A methionine, its flexible, oily side chain carried on a loop, marks the site considered here on a bacterial DUF4242 domain-containing protein.

Target sequence: MPRYVVERTFPDGLNVPMNEAGADAMGGVIMRNAEKGVTWVQSFVSADKKQSFCVYDAPSPEAIRATAQKNMLPVDKITEVRVLDPYFYR

Starting minibinder, 87 residues: SLSKRLRILLYQLAYNANMAIVEYGGDLEKVLRKVRESYEKSAKRLSGREREIFDELYRRIMKAIREAKSNEERRKRLEEILDDFLN

Computed backbone of the complex, before any changes:
Amino acid sequence: MPRYVVERTFPDGLNVPMNEAGADAMGGVIMRNAEKGVTWVQSFVSADKKQSFCVYDAPSPEAIRATAQKNMLPVDKITEVRVLDPYFYR
Amino acid sequence: SLSKRLRILLYQLAYNANMAIVEYGGDLEKVLRKVRESYEKSAKRLSGREREIFDELYRRIMKAIREAKSNEERRKRLEEILDDFLN
């Protein structure tokens, strides 16, 4: 399964509620992603919350764009990546 | 075609509206206030035709939130509205 990094910009900051409602919303995002074969791996969010770098395993960039649209999330750039992990020395 | 900046701000407003519904969906007045706050922050970045487009998105979002009968319907309407503006 190819791996991608998705860059997103939020000029007024990314709002993710840190409560039960936010967790329920994230469950919906994961389910909608899974419908397109998109598996969320992890996300990195800048300290000012204005940028995110979201890592997915997905069949294609088109699948990522489709799920982003359903989740109302912007996509600035999608980059196919390979893992370079010190543990595995790849 | 829409500028990259306008597209990003359209997404910001729609996303923030969805999160307001998620977090405060039992309190419609609070949801509407949070959406207005998000709109006001982004709107000041825009002028002319781009501001007109952004204002129209805001009006459609506010109308959809008021008229929908459930939070699931609100989420679906937000997705459809945003798609109409993006293509």

That methionine is the target's Met72. The binder's first helix lies against its loop and against the target's stretch from Thr9 to Ala25. The second helix reaches target Asp12, while the fourth approaches target Arg32, Gln69, Lys70 and Met72. All structures and effects on binding are computed, so they are plausible estimates and not measurements. Every mutation is made in the binder, starting from the best design so far, called the parent sequence.

What does Leu82Gln do in the fourth helix?

Prediction: Predicted affinity decreases sharply. Leu82 rests against target Met72, and with glutamine there the binder has no reliably modelled position. A polar amide is probably a poor partner for the methionine.

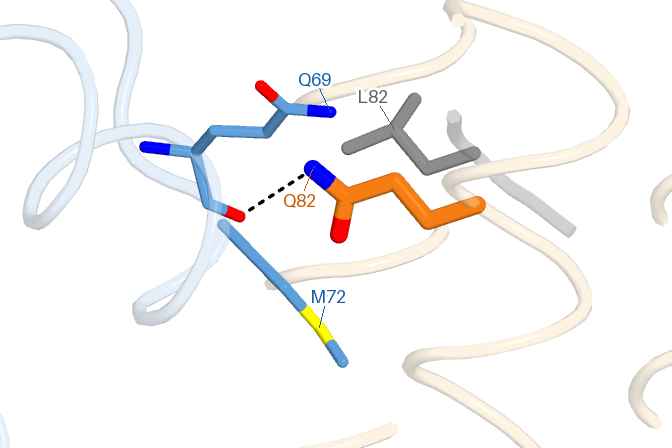
Leu82Gln is shown with the old side chain in gray, the new one in orange, and target Gln69 and Met72 in blue. Only one of the repeated predictions is pictured each time, with dashes for its possible hydrogen bonds; the text follows the consensus of the predictions, so the two can differ.

How does the charge reversal Glu79Lys fare?

Prediction: It badly underperforms the parent sequence in silico. Glu79, on the fourth helix, lies against target Lys70, whereas the mutant yields no convincing complex. Repulsion between the two lysines is a likely cause.

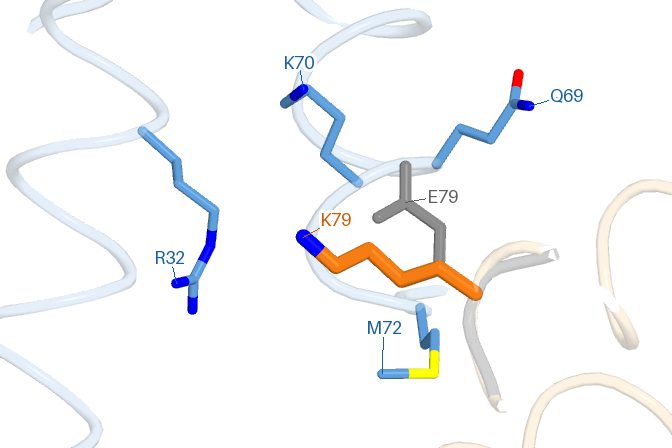
Glu79Lys is laid onto the parent's pose beside target Arg32, Gln69, Lys70 and Met72.

What happens when Asn18Trp/Arg45Trp puts tryptophans on the first and second helices?

Prediction: Predicted binding is much weaker. In the parent, Asn18 touches target Met72, while Arg45 forms a salt bridge with target Asp12 and a hydrogen bond to the backbone of target Pro11. The mutant cannot be placed with confidence, which could reflect crowding, lost polar bonds or both.

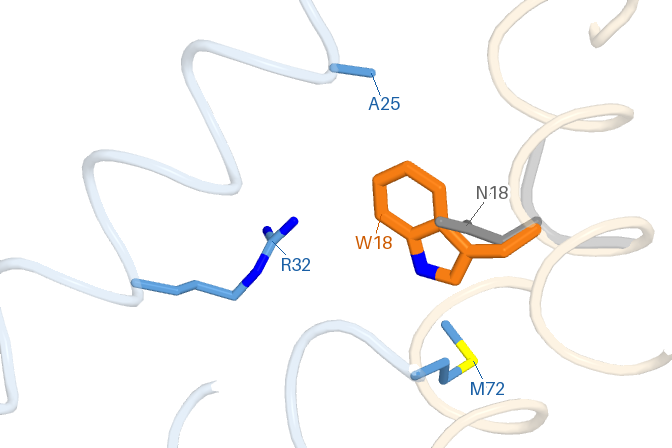
Asn18Trp is overlaid on the parent's pose near target Ala25, Arg32 and Met72.

How does Ile8Thr/Lys41Tyr compare with the parent sequence?

Prediction: This design underperforms in silico. Ile8, on the first helix, contacts target Thr9 and Pro11, and Lys41, on the second, contacts target Asp12. Removing a positive charge near that aspartate may hurt, but the mutant's placement is uncertain and neither mutation is isolated.

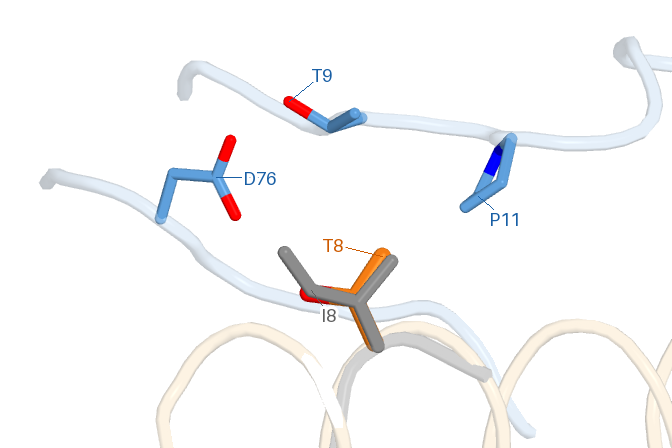
Ile8Thr appears with target Thr9, Pro11 and Asp76.

What follows from Ala14Leu, a larger side chain on the first helix?

Prediction: Predicted affinity decreases. Like alanine, leucine only grazes target Met72. Nearby contacts rearrange: binder Leu9 leaves target Pro11, and binder Gln12 trades a hydrogen bond to the backbone of target Gly13 for another to target Asp12. The bulk may shift the helix without adding useful packing.

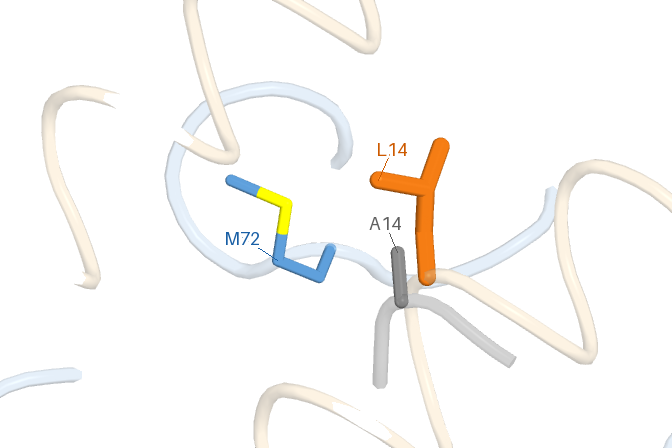
Ala14Leu is drawn beside target Met72.

What is the effect of Tyr11His/Arg45Phe?

Prediction: Predicted binding is far weaker. Tyr11, on the first helix, covers target Met72, Leu73 and Pro74, and the more polar histidine may suit that patch less well. Phenylalanine, meanwhile, cannot keep arginine's salt bridge to target Asp12. No dependable complex emerges, and either change could be responsible.

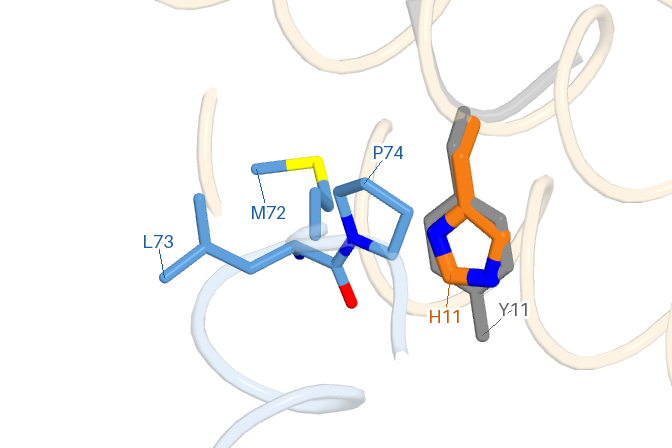
Tyr11His is shown against target Met72, Leu73 and Pro74.

How does Ile8Asn fare on its own?

Prediction: It outperforms the starting design in silico and becomes the parent sequence. Asn8 keeps the contact with target Pro11 but gives up target Thr9. Elsewhere, binder Glu23 gains a hydrogen bond to target Asn19 and binder Arg75 gains one to the backbone of target Lys70, although binder Arg45 nears the like-charged target Lys50. A small resettling of the binder may explain the gain better than the local contacts do.

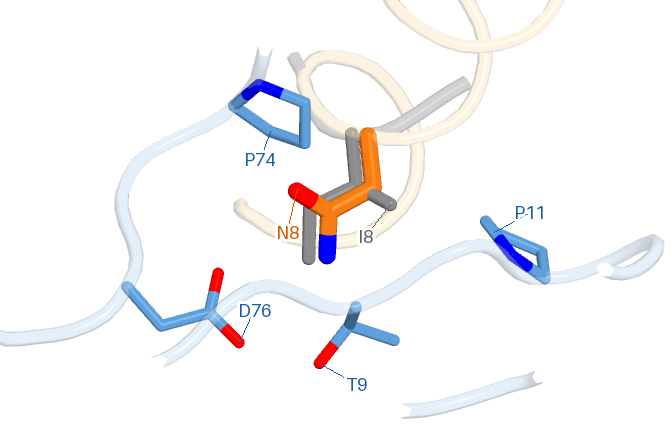
Ile8Asn appears among target Thr9, Pro11, Pro74 and Asp76.

What does Tyr11Phe/Tyr15Phe/Asn18Ser do along the first helix?

Prediction: Predicted affinity increases, and all three mutations are carried forward. Phe11 loses a hydrogen bond to target Gln69 but still covers target Met72, Leu73 and Pro74, and Ser18 stays against Met72. Phe15 gives up a hydrogen bond to the backbone of target Asn15 and now touches target Val16 as well as Leu14 and Leu73. Binder Met19 also reaches that valine. Nonpolar packing seems to outweigh the lost bonds, though this design cannot apportion the credit.

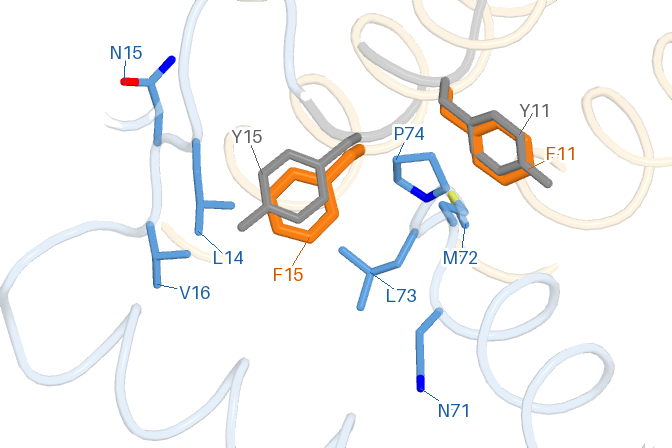
Tyr15Phe and Tyr11Phe are shown with target Leu14, Asn15, Val16, Met72, Leu73 and Pro74.

What happens with Asp83Ile in the fourth helix?

Prediction: Predicted binding is about the same, and the parent keeps Asp83. A hydrogen bond to target Gln69 gives way to packing on the same residue, while binder Met19 loses target Val16. The position appears to tolerate either chemistry.

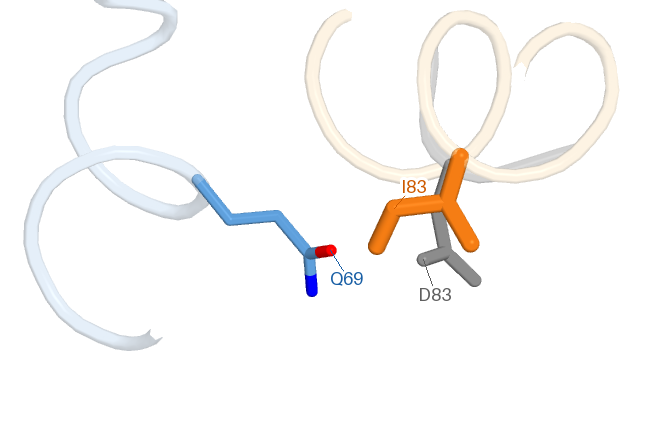
Asp83Ile is drawn next to target Gln69.

How does Phe11Tyr/Gln12Gly/Leu82Ala compare?

Prediction: It underperforms in silico by a wide margin. Gln12 lies along target Phe10, Pro11 and Asp12 and hydrogen-bonds to the backbone of target Asp12 and Gly13, whereas glycine makes no lasting contact. Tyr11 and Ala82 keep their predecessors' partners. Losing the glutamine is therefore the leading suspect, especially as glycine tends to destabilize helices, but it is not tested alone.

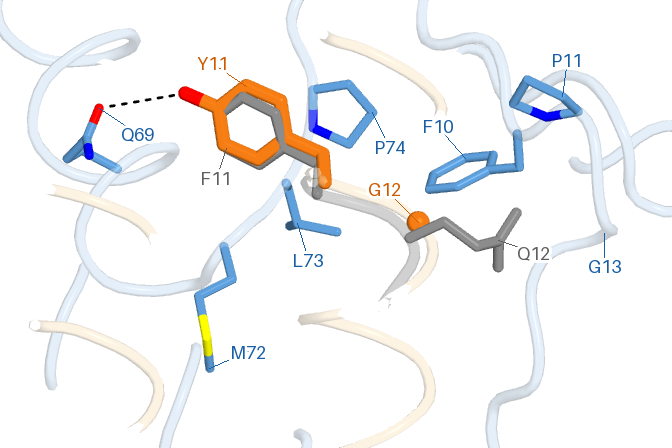
Phe11Tyr and Gln12Gly appear with target Phe10, Pro11, Gly13, Met72, Leu73 and Pro74.

What results from Asn8Gln/Glu23Leu/Arg75Leu?

Prediction: Predicted affinity is essentially unchanged, so the parent sequence stays. Gln8 still touches target Pro11. Leu23 loses the hydrogen bond to target Asn19 and rests on target Pro17 and Ala25. Leu75 removes a like charge near target Arg32 but also the bond to the backbone of target Lys70. Gains and losses may cancel.

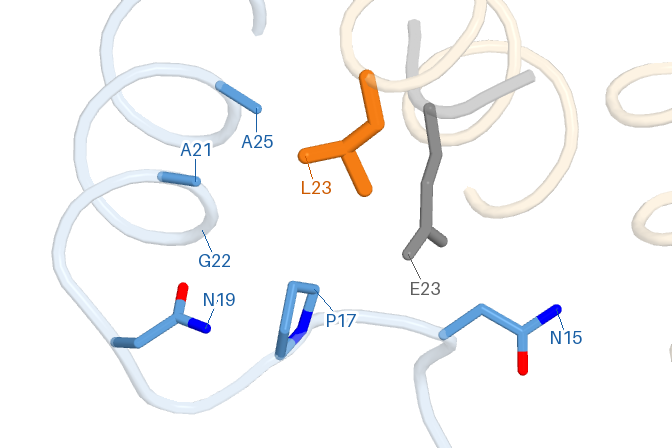
Glu23Leu is shown near target Pro17, Asn19, Ala21 and Ala25.

What does Phe11Leu/Asn16Asp do?

Prediction: Predicted binding is stronger, and this design becomes the parent sequence. Leu11 covers target Met72, Leu73 and Pro74 as phenylalanine does, so a ring seems unnecessary there. Asp16 hydrogen-bonds to target Asn15, where the binder's asparagine has no stable partner. Binder Asn8 also gains a bond to target Asp76, and binder Glu79 moves from target Lys70 to Met72. Either mutation, or both, could supply the benefit.

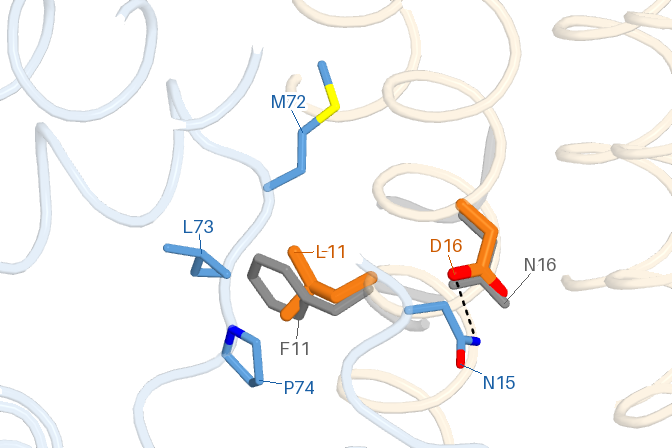
Phe11Leu and Asn16Asp are drawn with target Asn15, Met72, Leu73 and Pro74.

What happens when Phe15Tyr restores a hydroxyl group?

Prediction: Predicted affinity decreases steeply. Tyr15 regains the bond to the backbone of target Asn15 but loses contact with target Val16 and Met72. The hydrogen bonds from binder Asn8 and Asp16 disappear too, as does the contact of binder Met19 with target Val16. This single mutation isolates a preference for phenylalanine, probably because accommodating the hydroxyl draws the ring away from its nonpolar neighbors.

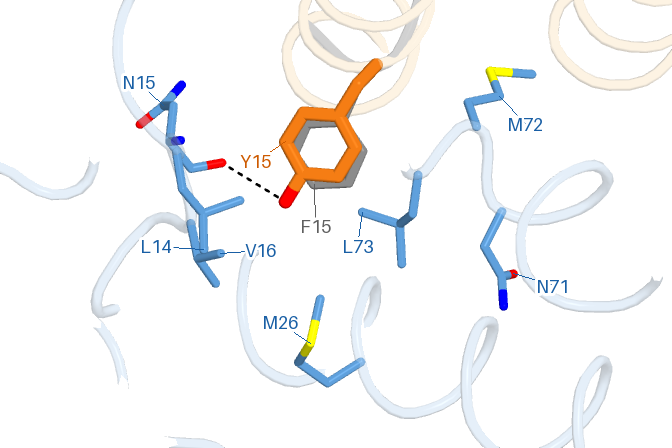
Phe15Tyr appears among target Leu14, Asn15, Val16, Met72 and Leu73.

How does Leu9Met/Lys41His fare?

Prediction: The design greatly underperforms in silico. Met9 keeps leucine's contact with target Pro11, and His41 hydrogen-bonds to target Asp12, which the parent's lysine only brushes. Binder Asp16 loses its bond to target Asn15, but the contacts do not explain so large a drop.

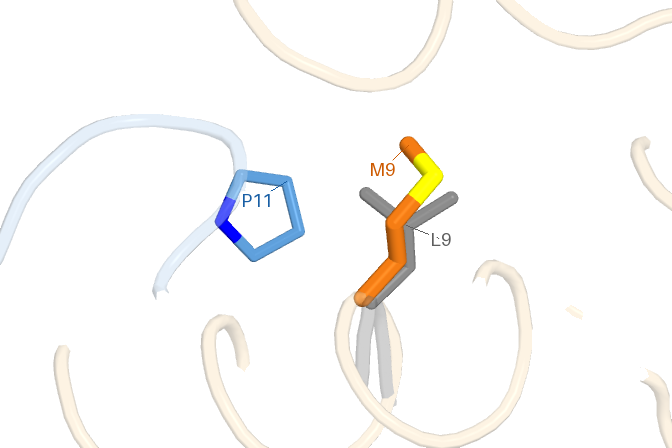
Leu9Met is shown beside target Pro11.

What is the effect of Phe15Tyr/Leu78Arg?

Prediction: Predicted binding is much weaker, with no trustworthy arrangement of the complex. In the parent, both Phe15 and the fourth helix's Leu78 press against target Met72. A charge there is plausibly unwelcome, but Phe15Tyr alone already causes a large loss, leaving arginine's share unknown.

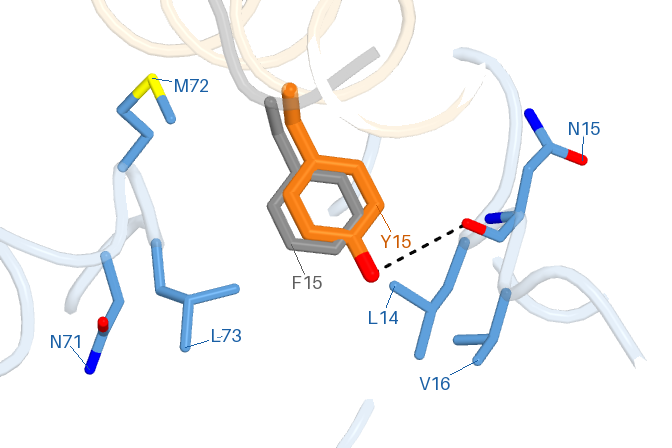
Phe15Tyr is drawn with target Leu14, Asn15, Val16, Asn71, Met72 and Leu73.

What follows when Leu9Asp/Arg75Asp introduces two acids?

Prediction: Predicted affinity decreases. Asp9 scarcely reaches target Pro11, on which leucine rests. Asp75 forms no salt bridge with target Arg32 and forfeits the bond to the backbone of target Lys70. Binder Leu11 also loses target Leu73, and binder Leu78 and Glu79 leave target Met72, suggesting a wider loosening.

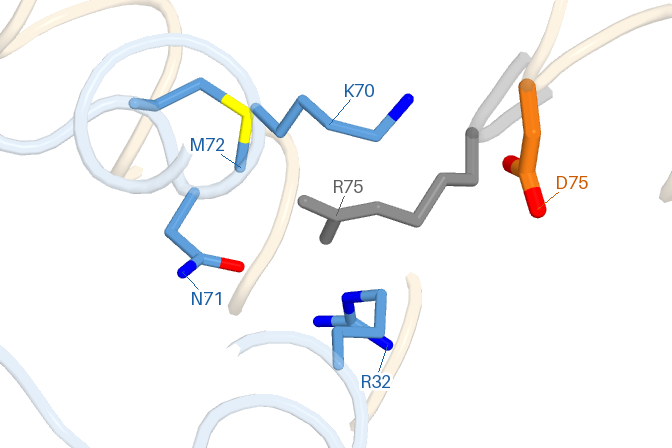
Arg75Asp is shown with target Arg32, Lys70, Asn71 and Met72.

The best design overall carries Ile8Asn/Tyr11Leu/Tyr15Phe/Asn16Asp/Asn18Ser. It far outperforms the starting design in silico, and its interface is modelled with confidence.

Final sequence: SLSKRLRNLLLQLAFDASMAIVEYGGDLEKVLRKVRESYEKSAKRLSGREREIFDELYRRIMKAIREAKSNEERRKRLEEILDDFLN

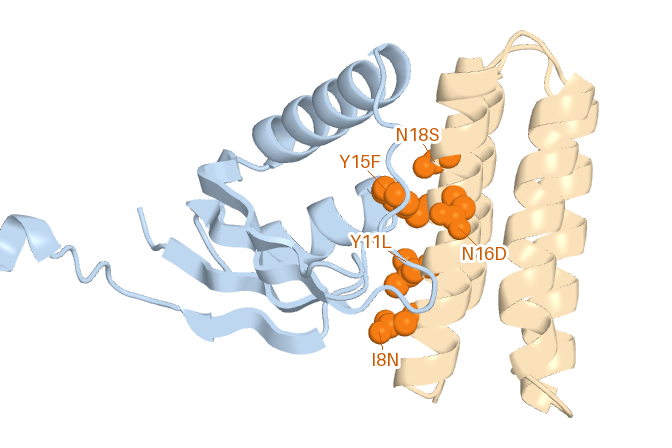
The final complex shows the target in pale blue and the binder in pale orange, with side chains that differ from the start as orange spheres.

For this target, the predictions favor a nonpolar center around its Met72 and Leu73, built from binder Leu11, Phe15, Leu78 and Leu82, with a small alanine at position 14. Phenylalanine over tyrosine at 15 and leucine over glutamine at 82 are the clearest preferences there. Binder Met19 and Val22 extend this surface toward target Val16 and Ala25, though neither is varied.

Around that center, the favored designs use polar side chains. Binder Gln12 bonds to the backbone of target Asp12 and Gly13, binder Ser42 and Arg45 hold target Asp12, and binder Asn8 and Asp16 reach target Asp76 and Asn15, respectively. Of these, only Asn8 is supported by a single mutation. Binder position 83 accepts aspartate or isoleucine.

The predictions argue against a hydroxyl on the ring at binder position 15, added bulk at 14, a positive charge at 79 and a polar amide at 82. More tentatively, since the evidence comes from combined mutations, they also discourage replacing binder Leu9, Gln12, Lys41 or Arg45.